The target is the translation elongation factor EFTu-like domain-containing protein: MADKAVGKVAHYYDKICVAVVDVTGQLKVGDTIKIAGKAEGDELVQTVESMEIDHEKVKEAKKGQSVGLKVDKKVYEGTPVYKATE

Starting antibody Fv, numbered sequentially along each chain: VH: QVQLVESGGGVVRPGRSLRLSCAASGFTFSDYDMNWVRQAPGKGLEWVAYIDDDGYFKYYRDSVKGRFTISRDDSKNTLYLQMNSLRTEDTAVYYCARESLRYGWDYRDQNYILVWGLGTTVTVSS VL: DIVMTQSPLSLSVTPGEPASISCRSSQSKFSEFRRDLLDWYLQKPGHSPQLLIYLVSNLASGVPDRFSGSGSGTEYTLKISRVEAEDVGVYYCMQEFYDYDTFGQGTKLEIK

The predicted pose of the binder on its target:
């Protein structure tokens, strides 16, 4: 099954390991996301543990929203965010 | 013996440029985020610029944005600060400063400056 | 710019007496992912700064336990339970605001 694009990295706060993702599909707490790294073959794969929109914790983000979420590795502006299909 | 040694300071007129260098030794330079911090004569500490360990994320204080560029060359274990369009208010001792090594991506144990260089003096005057 | 405000800016203390320095900062950009990334540094006369306390309350290696830090959010305090002559210098708080760092103005501590 092909993974679905659900967003794009808009910004990364290196000091707190938080990515801002511009959402283009449905993204929920508990989803597994994939984000390509800087080098070929590098890929972040992680579960979304929590998300924040405008200082509020949310369980879901929808197309057109921008969401903050903690990531386990550095991510880079412009990189697509995929949701793993299971 | 972790060591940071700055160089490239001097006396210049306003509008000119200088490039500061910071030679690092005693640790794996490429593993660390780095900062420049300055101190004007008789004044407090002022953060200037930040660069992460792979050289991609760079942050600057507002008063130097567009004029200063932080960079690093990991093959030479050297941090740089290119200072263009210098102003009299840029007069200061400039410190190279190393952040602590990140302990994984657990943000509770990171992001403090542990090691400071000796400083290099920049004087901008007419 | 984000502003860090230290108080007092100058302190004259008799050896053996306590000292307290406060630091006020701007509010965090995030609520769920907020980190209190506040450190304290001491710059002794003629020296580079040295780390005293990191992440609000953790003593750096080799720092005597008469130093302590506390606070959260926008209010932070450094305390010295009994000031010694070797504590002379300028104390700075520094907070990281995720993609921007700021030092307080400094508090000069002198022996009376």
């Amino acid at each position: 099954m092909a993974d679905k694009a659900v967003g794009k990295v808009a910004h990364y706060y290196d000091k707190i390991c938080v990515a801002v993702v511009d959402v283009t599909g449905q993204l929920k707490v508990g989803d597994t996301i994939k984000i390509a790294g800087k080098a070929e073959g590098d890929e972040l794969v992680q579960t979304v543990e929590s998300m924040e929109i405008d200082h509020e914790k949310v369980k879901e983000a929808k197309k057109g929203q921008s969401v903050g979420l903690k990531v386990d590795k550095k991510v880079y502006e412009g990189t697509p965010v995929y949701k793993a299909t299971e | 013996q972790v060591q940071l040694v700055e160089s490239g300071g001097g006396v210049v007129r306003p509008g000119r440029s200088l490039r500061l260098s910071c030679a690092a030794s005693g640790f794996t330079f490429s593993d660390y985020d780095m900062n420049w911090v300055r101190q004007a004569p008789g004044k407090g500490l002022e953060w200037v610029a930040y660069i992460d360990d792979d050289g991609y994320f760079k942050y600057y204080r507002d008063s130097v944005k567009g004029r200063f560029t932080i960079s690093r060359d990991d093959s030479k274990n050297t941090l740089y600060l290119q200072m263009n369009s210098l102003r009299t208010e840029d007069t200061a001792v400039y410190y190279c400063a190393r952040e602590s090594l990140r302990y994984g991506w657990d943000y509770r144990d990171q992001n403090y400056i542990l090691v400071w260089g000796l400083g290099t003096t920049v004087t901008v005057s007419s | 710019d984000i502003v860090m405000t230290q108080s007092p800016l100058s302190l004259s203390v008799t050896p053996g007496e306590p000292a307290s320095i406060s630091c006020r900062s701007s509010q965090s950009k995030f609520s769920e992912f907020r980190r209190d990334l506040l450190d304290w540094y001491l710059q002794k006369p003629g020296h580079s700064p040295q780390l005293l306390i990191y992440l609000v309350s953790n003593l750096a290696s080799g720092v005597p336990d008469r130093f302590s830090g506390s606070g959260s959010g926008t209010e932070y305090t450094l305390k010295i339970s009994r000031v010694e002559a070797e504590d002379v210098g300028v104390y700075y708080c520094m907070q990281e605001f995720y993609d921007y760092d700021t030092f307080g103005q400094g508090t000069k501590l002198e022996i009376k």

Nothing here was measured; all structures and binding effects are computational predictions.

## Step 1: CDR-H2 and CDR-L3

Heavy-chain D54N/light-chain Y98L replaced an aspartate hydrogen-bonded to target Y76 and a tyrosine resting against target Y13 and I16. The predicted effect on binding was strongly unfavorable, so the starting design stayed. The variant could not be placed reliably on the target, and neither mutation could be blamed alone.

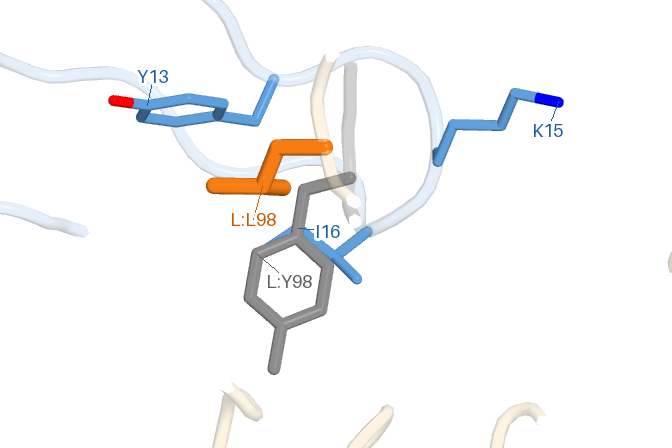
Light-chain Y98L overlaid on the earlier pose, with the old side chain gray, the new one orange and target Y13, K15 and I16 blue. These views use one predicted model apiece and draw its polar contacts as dashes; the text counts only contacts that most of the models share.

## Step 2: CDR-L1

Light-chain R35F changed an arginine that only grazed target I16. Judged against the starting design, predicted binding fell, and the mutation was dropped. No dependable binding geometry emerged, which such a marginal contact did not explain.

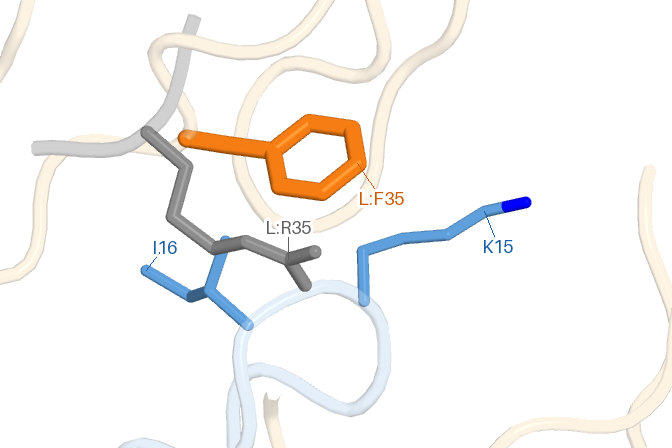
Light-chain R35F beside target K15 and I16.

## Step 3: CDR-H2 and CDR-L3

Heavy-chain Y50N/light-chain D101E altered two partners of target K15. The tyrosine lay against it while hydrogen-bonding to target D14, and the aspartate formed a salt bridge with it. The modelled complex bound less tightly and was set aside.

The asparagine only brushed K15, the glutamate made no lasting contact, and light-chain E96 also lost its K15 salt bridge. Disrupting this lysine's surroundings probably outweighed new packing of heavy-chain W105 against target K70 and V71.

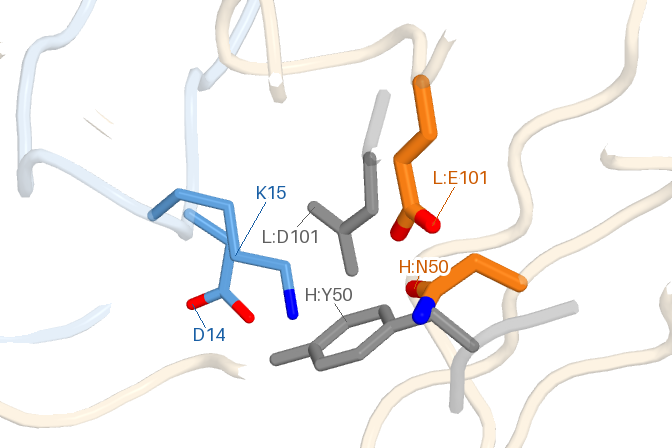
Heavy-chain Y50N/light-chain D101E with target D14 and K15.

## Step 4: CDR-H3 and CDR-L1

Heavy-chain R102H/light-chain F33H replaced an arginine that held target D14 by its charge and backbone, and a phenylalanine covering target V18, M51, E52 and G68 to K70. Per the model, the pair probably lowered affinity sharply, and it was dropped. The pose was uncertain, but histidine, mostly neutral yet polar, may have been a poor substitute for either the cation or the hydrophobic ring.

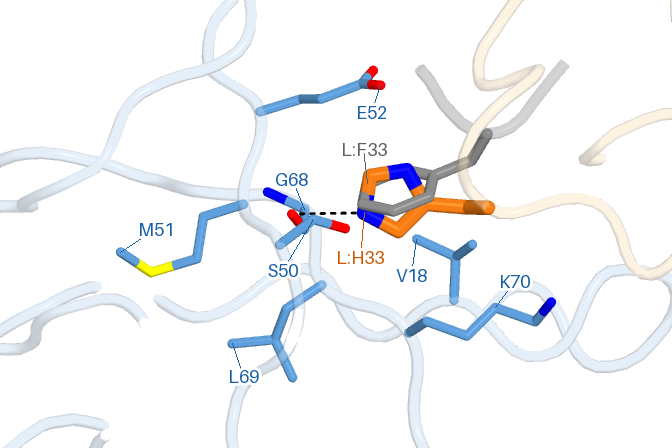
Light-chain F33H among target V18, E52 and G68 to K70.

## Step 5: CDR-L3

Light-chain Y98F/D99G changed two residues lying against target Y13, with the tyrosine also reaching I16. Predicted affinity afterwards was greatly reduced, so the starting design remained. No trustworthy pose was available, though the missing hydroxyl or glycine's added flexibility could have been responsible.

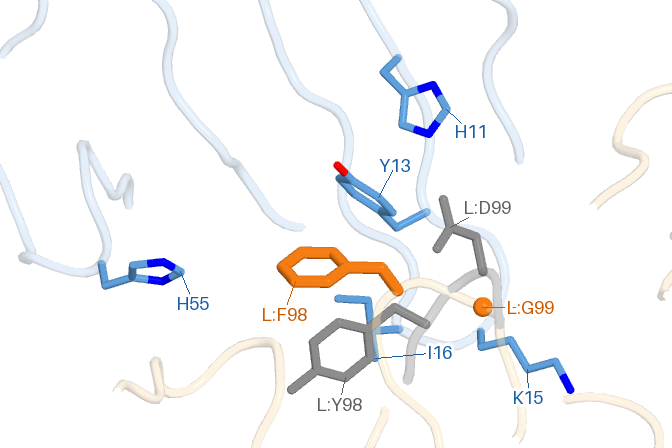
Light-chain Y98F/D99G near target Y13, I16 and H55.

## Step 6: CDR-L3

Light-chain Y98L/D99G/D101Y changed those same residues, plus the aspartate paired with target K15. The computed consequence was much worse binding, and none was kept. The arrangement was unresolved, but removing both an aromatic contact and a salt bridge plausibly left this loop little to hold with.

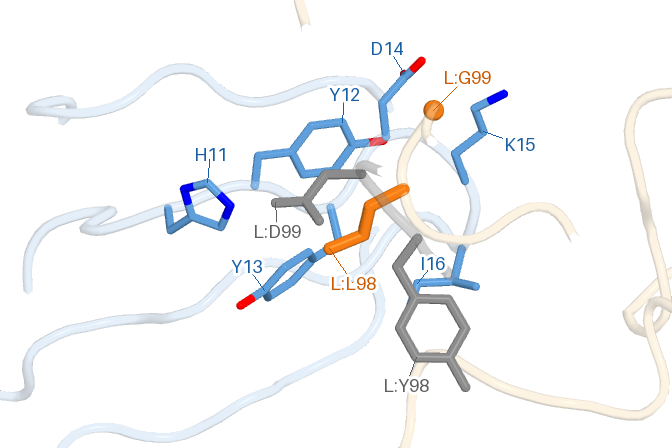
Light-chain Y98L/D99G overlaid on the earlier pose, beside target H11 to I16.

## Step 7: CDR-H2

Heavy-chain Y56D replaced a tyrosine that leaned on target Y76. The predicted effect on binding was favorable, making this the best design so far.

The aspartate still touched Y76, added a hydrogen bond to it and formed a salt bridge with target K38. Pairing with that lysine likely outweighed the loss of a hydrogen bond from heavy-chain N111 to the target K15 backbone.

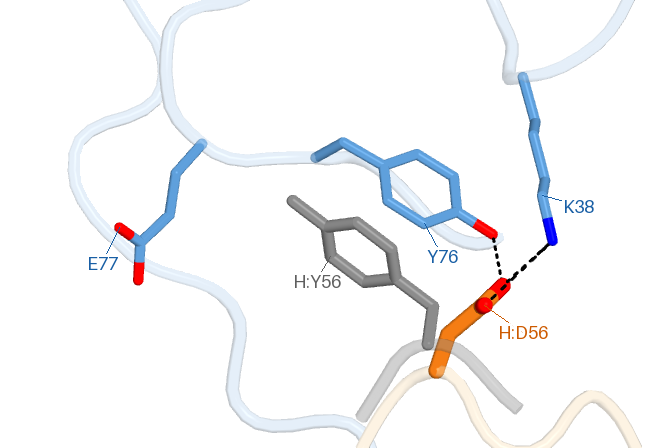
Heavy-chain Y56D with target K38, Y76 and E77.

## Step 8: CDR-H3

Heavy-chain R102L/D106Y/R108K replaced the arginine gripping target D14 and two residues that skimmed target D72, with R108 also near target C17. Against the best design so far, predicted binding fell steeply, and the set was discarded.

None of the new side chains held a steady contact. Leucine's inability to pair with D14 was the likeliest cause, although this step did not isolate it.

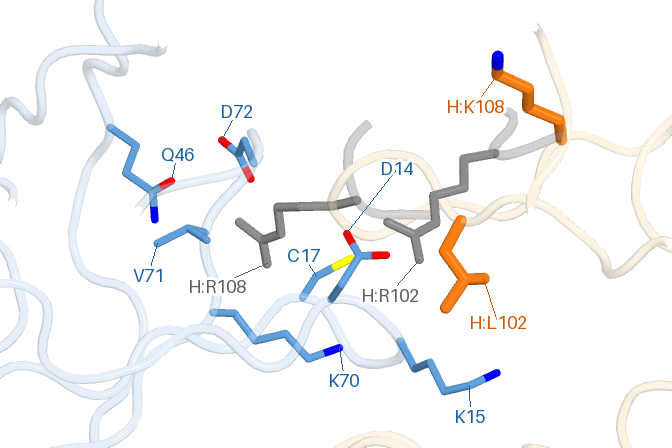
Heavy-chain R102L/R108K near target D14, K15, C17 and D72.

## Step 9: CDR-H3

Heavy-chain R102P changed only the arginine that made a salt bridge and a backbone hydrogen bond with target D14. The complex was predicted to bind far less tightly, so the arginine stayed. No reliable pose emerged. The result fitted a need for arginine here, though proline may also have distorted the loop.

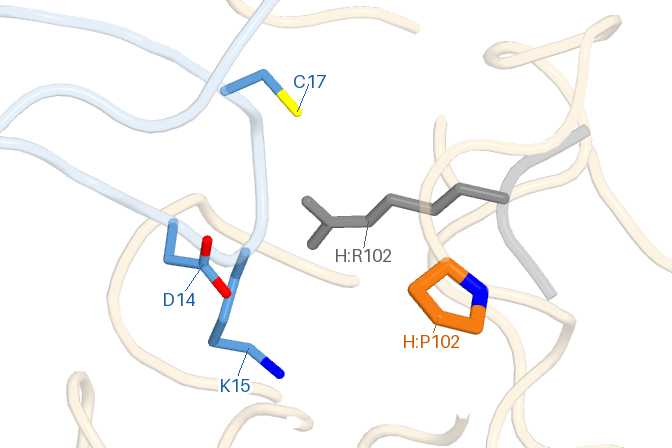
Heavy-chain R102P overlaid on the earlier pose, with target D14, K15 and C17.

## Step 10: CDR-L1

Light-chain F33Y added a hydroxyl to the ring covering target V18, E52 and G68 to K70. Per the model, it probably left affinity about the same, and it was not adopted.

Tyrosine kept the packing and hydrogen-bonded to the side chain and backbone of target S50. Those bonds may merely have replaced similar ones to water.

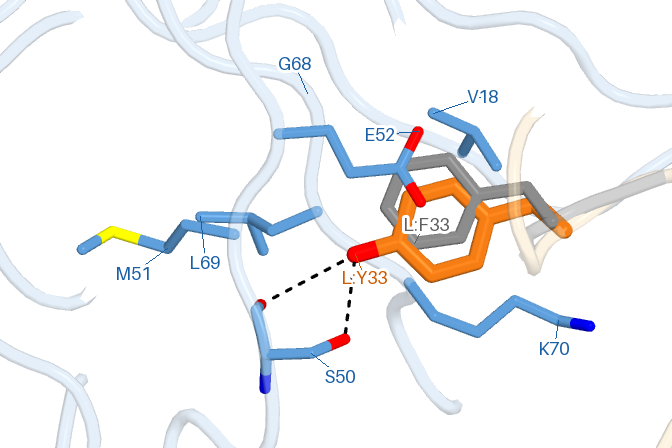
Light-chain F33Y with target V18, S50, E52 and K70.

## Step 11: CDR-H2

Heavy-chain D56I/Y59M replaced the aspartate engaging target K38 and Y76, and a tyrosine that hydrogen-bonded to the backbone of target Y12 and D14 while touching K15. Expected affinity was greatly reduced, and both were rejected. The variant's placement was uncertain, but neither hydrophobic replacement could reproduce those polar bonds, which probably mattered.

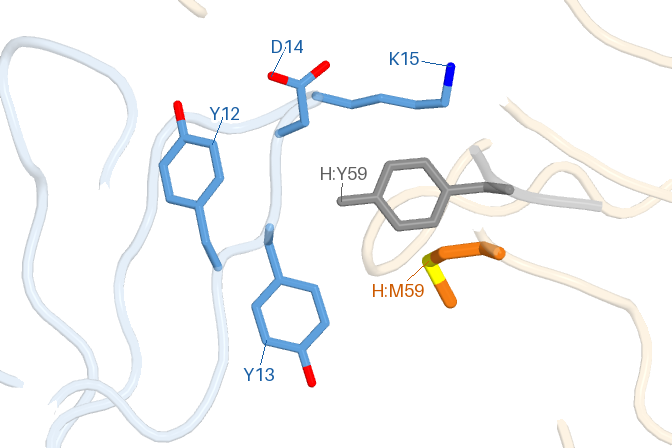
Heavy-chain Y59M beside target Y12 to K15.

## Step 12: CDR-H2

Heavy-chain D52T removed a charge that paired with target K74 but also sat near the like-charged target D14. The computed consequence was much weaker binding, so the aspartate stayed. The new contacts could not be established; presumably the salt bridge was worth more than any relief from repulsion.

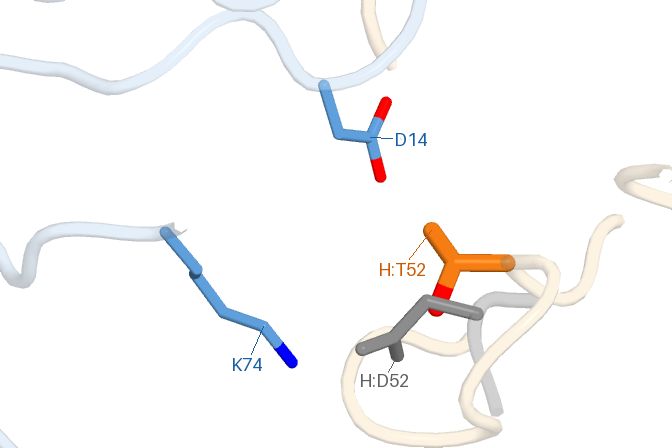
Heavy-chain D52T with target D14 and K74.

## Step 13: CDR-H2

Heavy-chain D54Y replaced another aspartate, which by now also paired with target K74. The predicted effect on binding was roughly neutral, and it was not carried forward.

The tyrosine lay against K74 instead. Packing may have compensated for the lost salt bridge, particularly with heavy-chain D52 and D53 still supplying negative charge.

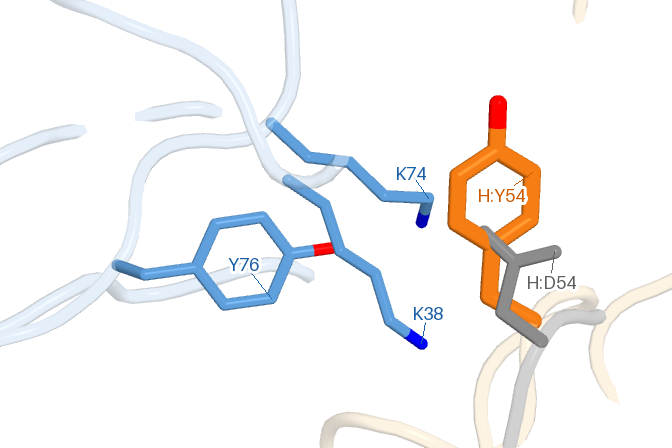
Heavy-chain D54Y near target K38, K74 and Y76.

## Step 14: CDR-H2

Heavy-chain Y50T/Y59R replaced two tyrosines that both hydrogen-bonded to target D14 and pressed against K15. Relative to the best design so far, predicted binding dropped heavily, and the pair was discarded. No convincing complex was obtained. As in step 3, disturbing the rings around these target residues was a plausible cause, though neither mutation was tested alone.

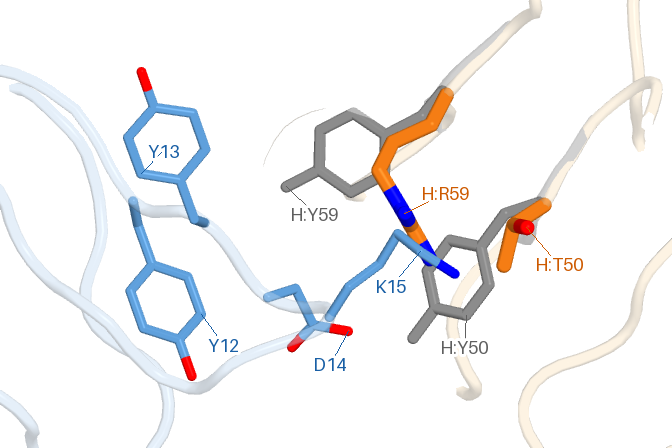
Heavy-chain Y50T/Y59R overlaid on the earlier pose, beside target Y12 to K15.

## Step 15: CDR-H3 and CDR-L3

Heavy-chain D106S/N111G and light-chain F97Y changed peripheral residues. The aspartate grazed target D72, the asparagine no longer had a steady partner, and the phenylalanine brushed target K15 and I16. The modelled complex bound more tightly and became the best design so far.

The serine and glycine made no lasting contacts, and the tyrosine added only a faint touch on target H55. However, heavy-chain R102 gained a hydrogen bond to the target K15 backbone, while heavy-chain R108 gained a salt bridge with target D14 and a backbone-to-backbone hydrogen bond with target D72. CDR-H3 may have settled closer, though no single mutation could be credited.

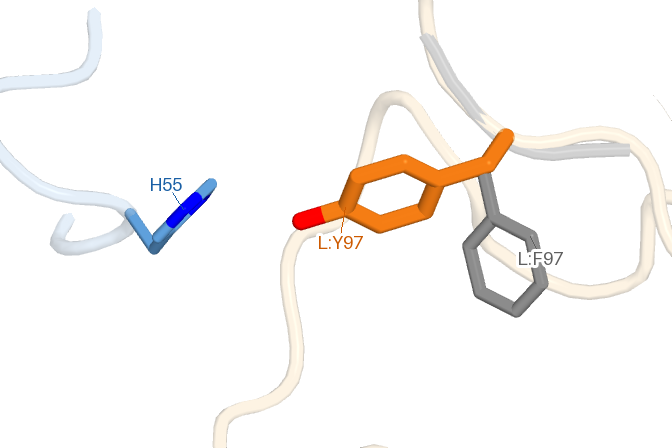
Light-chain F97Y beside target H55.

## Step 16: CDR-H3 and CDR-L1

Heavy-chain D109S/light-chain R34A removed an aspartate with no stable target contact and an arginine that just reached target I16. Per the model, the pair probably boosted affinity, and both were kept.

The serine brushed target C17, the alanine had no steady contact, and heavy-chain R102 now rested against target K15. These small changes did not clearly explain the gain.

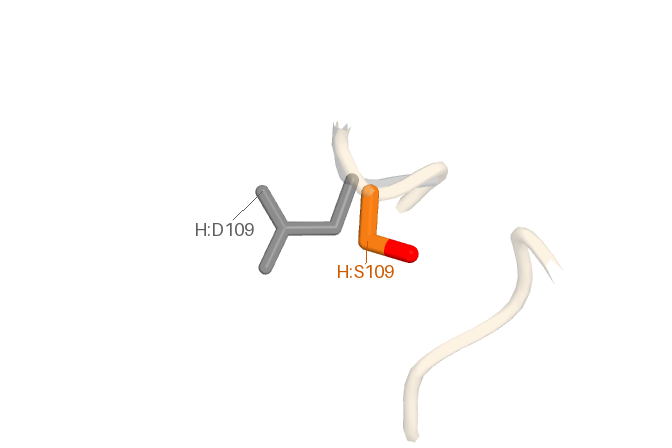
Heavy-chain D109S, with no target residue close enough to draw.

## What the target wants

The best design overall carried heavy-chain Y56D/D106S/D109S/N111G and light-chain R34A/F97Y, and was predicted to bind far better than the start: VH: QVQLVESGGGVVRPGRSLRLSCAASGFTFSDYDMNWVRQAPGKGLEWVAYIDDDGDFKYYRDSVKGRFTISRDDSKNTLYLQMNSLRTEDTAVYYCARESLRYGWSYRSQGYILVWGLGTTVTVSS VL: DIVMTQSPLSLSVTPGEPASISCRSSQSKFSEFARDLLDWYLQKPGHSPQLLIYLVSNLASGVPDRFSGSGSGTEYTLKISRVEAEDVGVYYCMQEYYDYDTFGQGTKLEIK

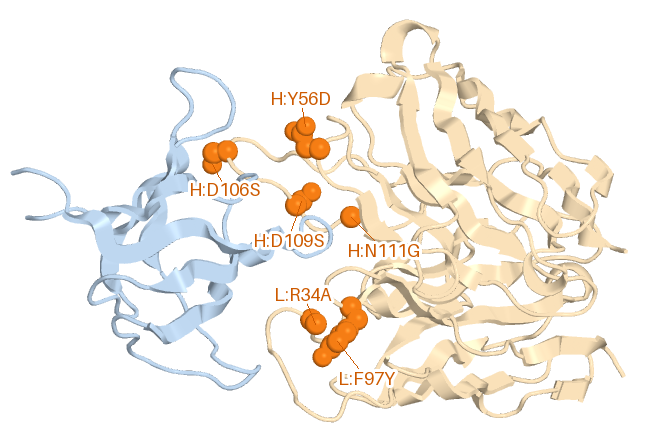
The final complex, with the target pale blue, the binder pale orange and side chains that differ from the start as orange spheres.

The predictions favored a binder that surrounded target D14 and K15. That meant arginine at heavy-chain 102, supported by heavy-chain R108, tyrosines at heavy-chain 50 and 59, and the acidic light-chain E96 and D101. The target's basic patch favored aspartates, at heavy-chain 52 for K74 and heavy-chain 56 for K38, while heavy-chain 54 also tolerated tyrosine. Aromatic packing completed the interface, with phenylalanine or tyrosine at light-chain 33 over target V18, and light-chain Y98 against target Y13, I16 and H55.

The predictions argued against replacing heavy-chain R102 or D52 and, on evidence from combined mutations only, against disturbing heavy-chain Y50 and Y59 or light-chain Y98, D99 and D101. Small, uncharged residues at heavy-chain 106, 109 and 111 and light-chain 34 featured in favorable combinations. Still, light-chain R35F suggested that a residue with little target contact was not automatically safe to change.